# Minibinder replacements against an Armillaria Mug135-like protein

The target was the Mug135-like C-terminal domain-containing protein from Armillaria.

Target sequence: MSNDNRRSGIRLADPGPKFKLVKELEELRQILLIGSAVTDARWHNHRCGDGSSSPYKIVPFYYLAEDPENQRITLLPELRTAQDIRNLDDDQLNSYLAGYFLGGWCRASRKKKLTRLCEHIGCREAVFE

Starting minibinder: DDDYDEELRRYISDRIKELMDEIDDLEDEEDRREALKLFDDVLKLFPTFKRKERRYSALKEQQ

Structure prediction before any mutation:
Amino acid sequence: MSNDNRRSGIRLADPGPKFKLVKELEELRQILLIGSAVTDARWHNHRCGDGSSSPYKIVPFYYLAEDPENQRITLLPELRTAQDIRNLDDDQLNSYLAGYFLGGWCRASRKKKLTRLCEHIGCREAVFE
Amino acid sequence: DDDYDEELRRYISDRIKELMDEIDDLEDEEDRREALKLFDDVLKLFPTFKRKERRYSALKEQQ
């Protein structure tokens, strides 16, 4: 039985074995809150047509703080219009899908990937035609 | 009324199960009780996931 808080306080000492768990619970809470923001942005974008006159709202990624993929995702071009989506190369498209937890689509054709991405962000335009 | 894509919902559900296992593995009973209270507070924000979680009754069994 050892309780570092009871014996002496070193400010660097971890207070207990649940400290890692608390951080993981905070990360879960952030993911759940981001989901609400995604839904709000998608709803806005449904009404924007091709985005030329009313640019799309940025649909946030689901950040996992220590995931190296999150750093690569921040370098992706913004998707404000249907043309921005059409302009994605295959690596950028796969990175977007991964960032939105749609990584299971990475083996699909480019047309199917673009269709799924558009459904996620709320672009109702046909970006492959 | 689905606020989340199916793949994200599966990820969240799997994460919830993993976190419950981690809580059960805490050796200190007080730590487990405190962690379950915090876990329940997080799940209250998202009733869809709380209703599907079998471990809700485990929180009530800790008294």

All structures and effects on binding were computed rather than measured, and may be mistaken.

## L8S

With binder replacement L8S, predicted affinity fell. In the first helix, L8 had rested against target Y62 and F101, whereas serine reached only Y62. A small polar side chain probably suited this aromatic patch less well. Binder R15 also lost its salt bridge to target E24. The starting design remained the parent.

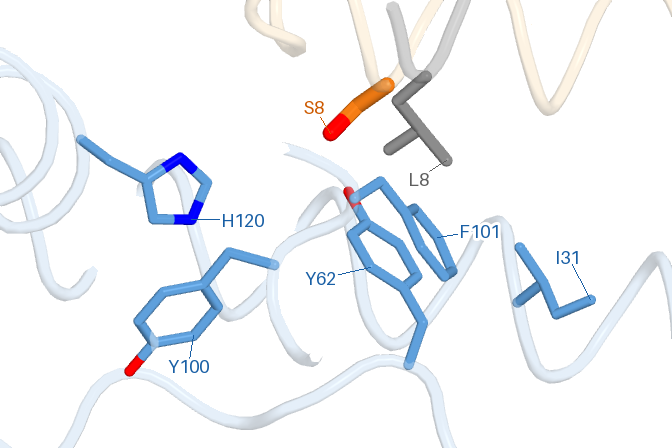
L8S beside target Y62 and F101, with the old side chain gray, the new one orange and target residues blue. Here and below, any dashes link polar atoms that lie close in one sampled model; the discussion ignores those that don't recur across predictions.

## D5E and L19I

The design carrying D5E and L19I outperformed the parent in silico. Binder D5 had only grazed target R42, but the longer glutamate formed a salt bridge with it. Farther along the first helix, I19 kept leucine's contacts with target E24 and L25 and added L28. Either the charge pairing or the extra nonpolar contact could have helped, and both replacements were carried forward.

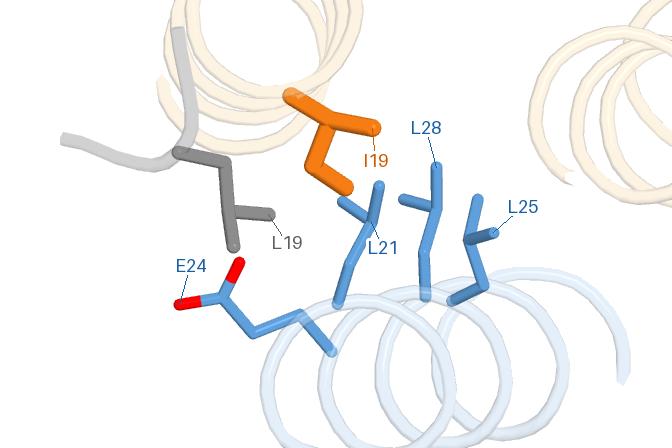
L19I with target L21, E24, L25 and L28.

## D2S and E34L

Together, D2S and E34L left predicted affinity about the same. Near the binder's N-terminus, serine gave up the contacts of D2 with target W105 and its salt bridge to target R116. In the second helix, leucine could not replace the salt bridge from E34 to target K18. These interactions appeared dispensable, although a new contact between binder L59 and target R47 may have compensated. The parent was retained.

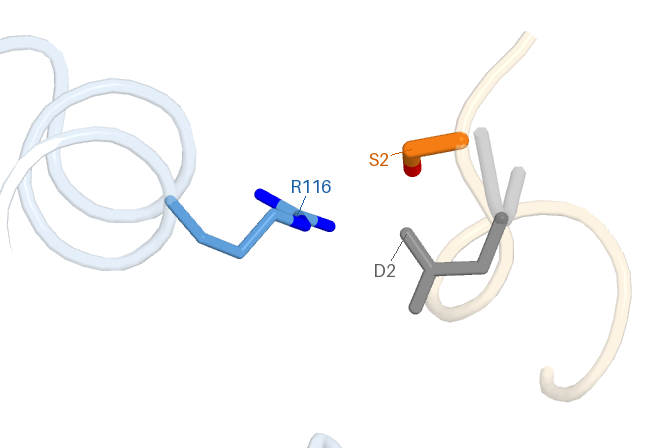
D2S near target R116, with the old binder overlaid on the new pose.

## I12Y and Q63E

Predicted affinity fell sharply with I12Y and Q63E, and neither was kept. In the first helix, Y12 still met target I31 and L32, adding L28 and a hydrogen bond to the I31 backbone. At the binder's C-terminus, glutamate lost the contact of Q63 with target H46 and its hydrogen bond to target R124. That loss, or a poor fit of the bulky tyrosine despite its added contacts, may have been responsible.

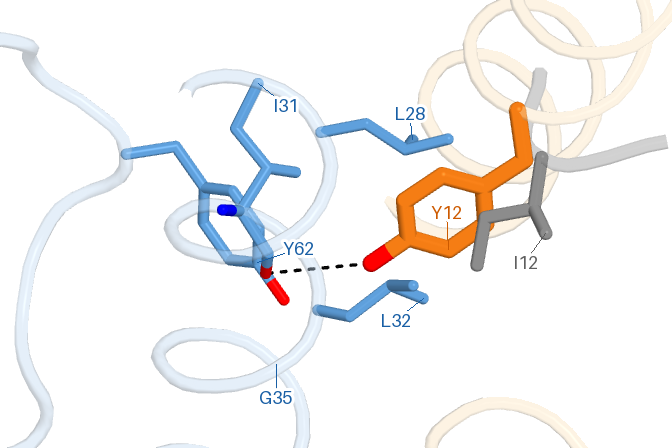
I12Y among target L28, I31, L32, G35 and Y62.

## E53D and Y56L

E53D with Y56L made the design far less likely to bind, by the model, so the parent stood. In the second helix, Y56 had lain against target T39, R42 and W43, while leucine only brushed T39 and R42. Binder position 53 hardly reached target T39 with either acid. Loss of the broad aromatic surface seemed the likelier cause, though the replacements were not tested separately.

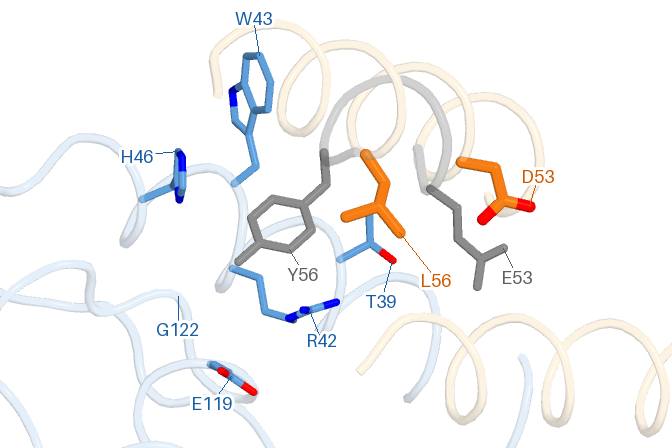
Y56L and E53D with target T39, R42, W43 and H46.

## F49L

On its own, F49L increased predicted affinity, and this design became the parent. In the second helix, F49 had contacted target L32 and G35, and leucine kept only G35. Elsewhere, binder L59 gained a contact with target R47. The smaller side chain may have let the helix settle differently, but the contacts offered no clear explanation.

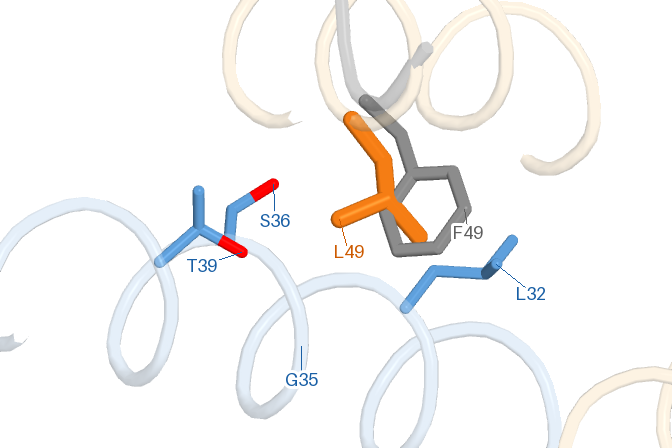
F49L facing target L32, G35, S36 and T39.

## E5Q and L8I

The design with E5Q and L8I underperformed the parent in silico by a wide margin and was dropped. Neutral Q5 could not keep the salt bridge from E5 to target R42, while I8 touched target Y62 just as leucine had. This pointed to the lost charge, although a cost from placing β-branched isoleucine in the first helix could not be excluded.

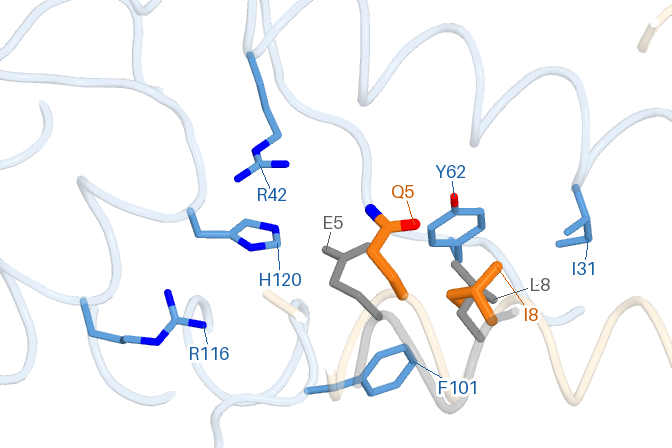
L8I and E5Q with target I31, R42, Y62 and F101.

## Y4F and T48I

Predicted affinity rose with Y4F and T48I, and both passed into the parent. Early in the first helix, Y4 had contacted target F101 and L102 and hydrogen-bonded to the backbone of target G104. Phenylalanine lost that bond but added target Y62 and H120, suggesting that a ring without the hydroxyl suited this largely aromatic pocket. Binder position 48 only skimmed target S36 before and after, though its contribution was not isolated.

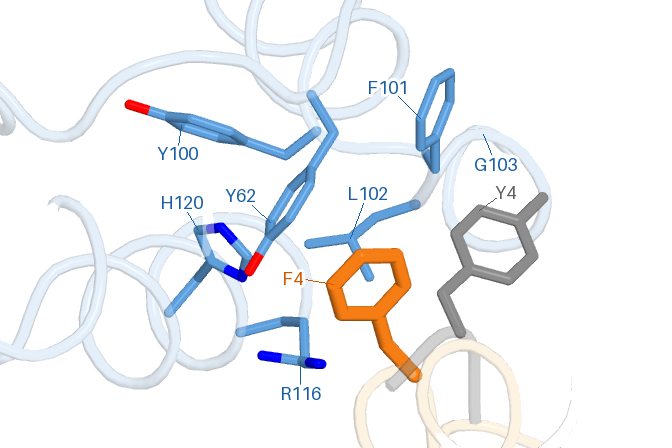
Y4F among target Y62, Y100, F101, L102 and H120.

## E7R and L49F

With E7R and L49F, the design performed on a par with the parent in silico. Binder E7 had made no lasting target contact, whereas arginine hydrogen-bonded to the backbone of target F101. The restored F49 regained target L32, and binder D2 lost target W105. The added contacts brought no net benefit, and neither replacement was adopted.

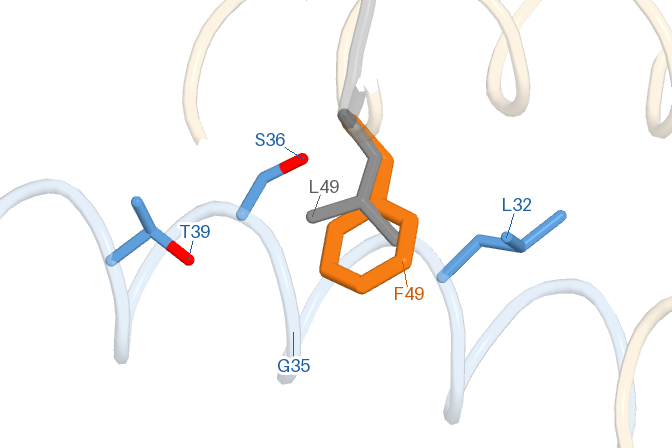
L49F alongside target L32, G35, S36 and T39.

## D1N

D1N made no appreciable difference to predicted affinity. The binder's first residue lay in a loop and had no stable contact with the target as either aspartate or asparagine, which probably explained why its charge mattered little. The parent kept D1.

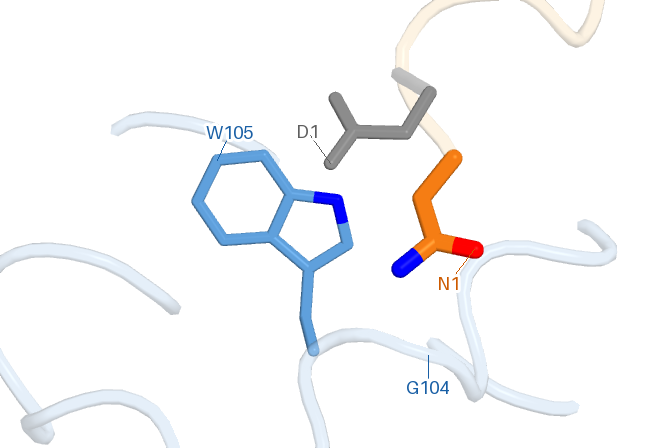
D1N with target G104 and W105.

## I16L and L49F

Predicted affinity decreased when I16L was paired with L49F, and both were discarded. In the first helix, L16 settled against target L28, which isoleucine had scarcely reached, and F49 again added target L32. However, binder F4 lost target H120, binder Y11 lost target I31, and binder D2 lost target W105. Closer packing in the middle of the helix may have disturbed its N-terminal end.

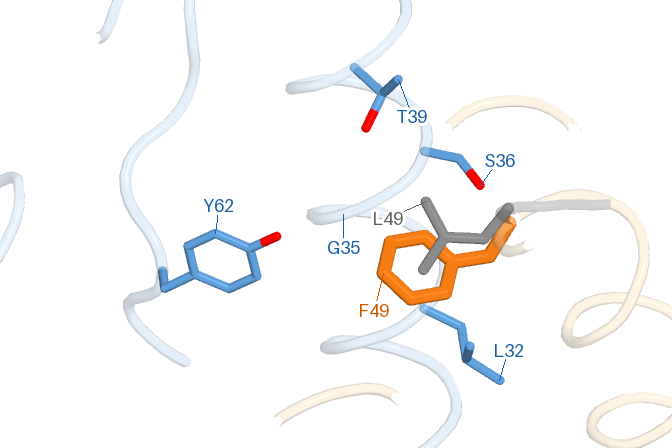
L49F with target L32, G35, S36, T39 and Y62.

## R9K

The R9K design was about as likely to bind as the parent, by the model, and was not taken further. Neither side chain at this first-helix position engaged the target consistently, and the positive charge was conserved. A new hydrogen bond from binder Q63 to target H46 was accompanied by the loss of binder D2's contact with target W105.

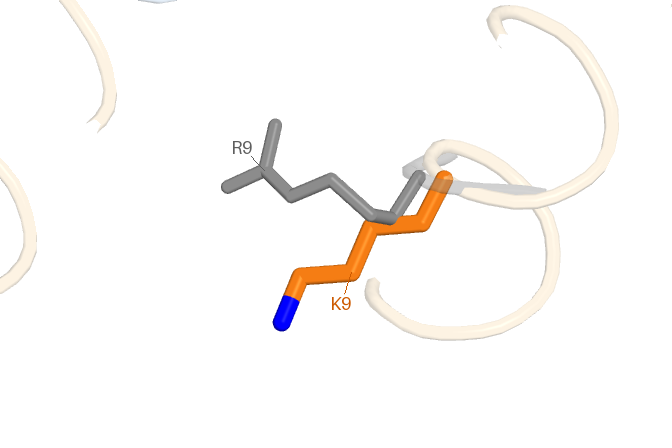
R9K, with no target residue near enough to be drawn.

## L49F

L49F alone left predicted affinity essentially level, so the parent kept leucine. Phenylalanine touched target L32 as well as G35, while binder D2 again lost target W105. Since reversing F49L carried no clear cost here, the earlier advantage of leucine seemed either fragile or dependent on the surrounding sequence. The result also suggested that I16L, alone or in combination, lay behind the decrease with I16L and L49F.

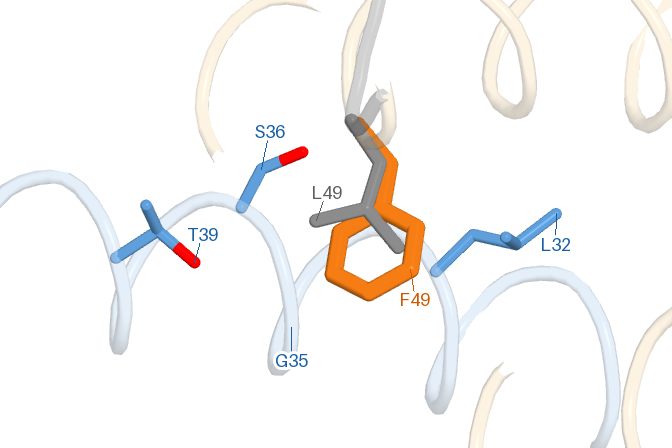
L49F next to target L32, G35, S36 and T39.

## E53N and Q63Y

Combining E53N with Q63Y produced a large fall in predicted affinity, and the parent was unchanged. N53 lost the faint contact of E53 with target T39, and Y63 lost the hydrogen bond from Q63 to target R124. Binder L45 and L49 also came away from target L32 and G35, respectively. The second helix may have been less well seated, but neither replacement could be singled out.

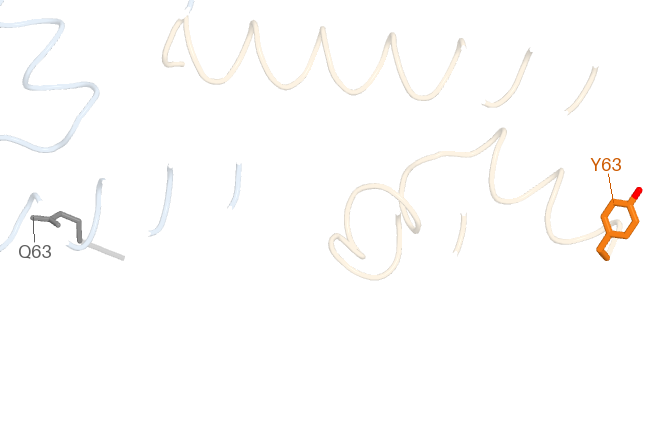
Q63Y, with the old binder overlaid on the new pose and no target residue near enough to be drawn.

## E5D and K60Y

The E5D and K60Y design greatly underperformed the parent in silico and was set aside. D5 still formed a salt bridge with target R42, and position 60 in the second helix stayed at the margin of target H46. Binder F4, however, lost target Y62 and F101. The shorter acid may have pulled the first helix out of place to reach R42, though the new tyrosine could also have contributed.

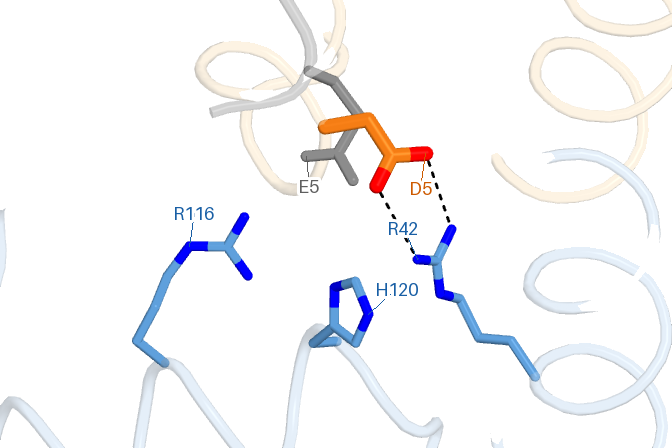
E5D with target R42, R116 and H120.

## K52Q and Y56E

Predicted affinity decreased steeply with K52Q and Y56E, so neither was retained. Q52 hydrogen-bonded to target S36 but lacked the salt bridge from K52 to target D40. E56 gained a salt bridge to target R42 while giving up tyrosine's contacts with target W43 and H46. Binder L59 also lost target H46 and R47. The new polar interactions apparently could not make up for what the second helix had lost.

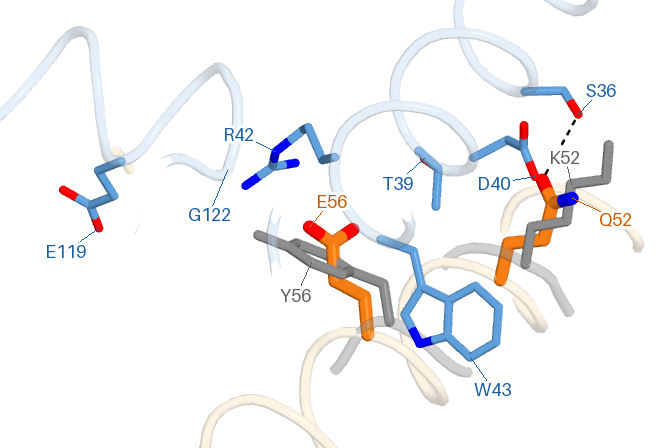
Y56E and K52Q with target S36, T39, D40, R42 and W43.

## R15N

After R15N, predicted affinity held roughly steady. The salt bridge from binder R15 to target E24 disappeared, and asparagine only grazed target R6. Other first-helix contacts shifted, with binder E5 gaining target Y62 as binder L8 lost it. The salt bridge seemed expendable, but the replacement offered no gain and was not kept.

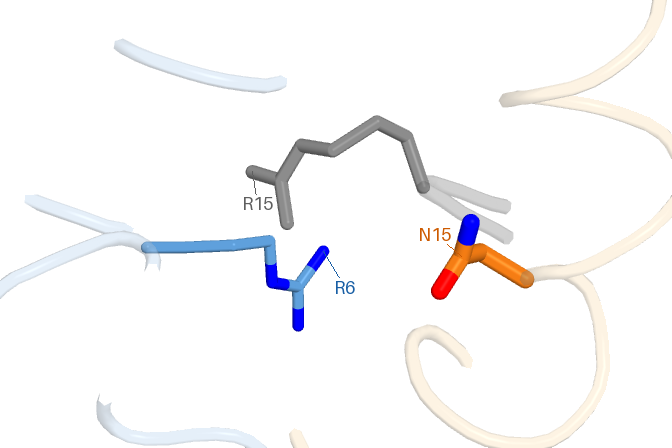
R15N near target R6, with the old binder overlaid on the new pose.

## Y4F, D5E, L19I, T48I and F49L together

The best design carried Y4F, D5E, L19I, T48I and F49L. It far outperformed the starting design in silico, and its interface was predicted with confidence.

Final minibinder: DDDFEEELRRYISDRIKEIMDEIDDLEDEEDRREALKLFDDVLKLFPILKRKERRYSALKEQQ

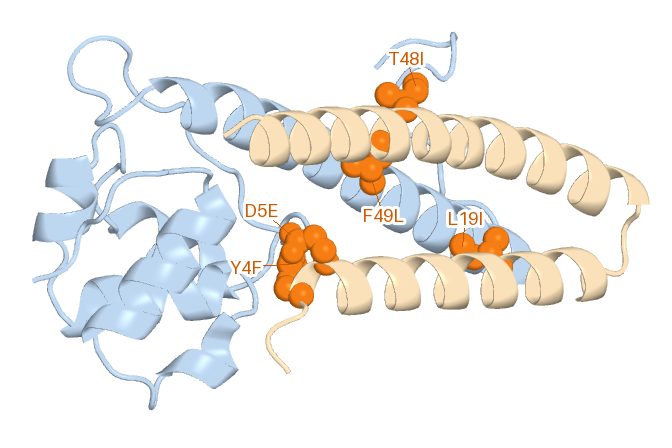
The whole final complex, with the target pale blue, the binder pale orange and side chains that differ from the start as orange spheres.

## What the predictions favored

The modelled interface rested on nonpolar side chains from both binder helices. I12, I19, I23, L38, F39, V42, L45 and F46 covered a helical stripe of target L21, L25, L28, I31 and L32, although most of these binder positions were never varied. Near the binder's N-terminus, the predictions favored phenylalanine at 4 among target Y62, F101, L102 and H120, glutamate at 5 opposite target R42, and leucine at 8 against target Y62.

Toward the binder's C-terminus, they favored lysine at 52 opposite target D40, an aromatic side chain at 56 against target R42 and W43, and glutamine at 63 near target R124. Most of these preferences came from paired replacements and so remained tentative. Binder positions 1, 9 and 15 tolerated the replacements tried, as did 2 and 34 together, and 49 accepted leucine or phenylalanine.

The predictions disfavored serine at binder position 8. They also disfavored designs that neutralized or shortened E5, removed the ring at 56, replaced K52, E53 or Q63, or introduced tyrosine at 12 or leucine at 16. An extra hydrogen bond or salt bridge was not enough to raise predicted affinity when existing packing was lost along the way.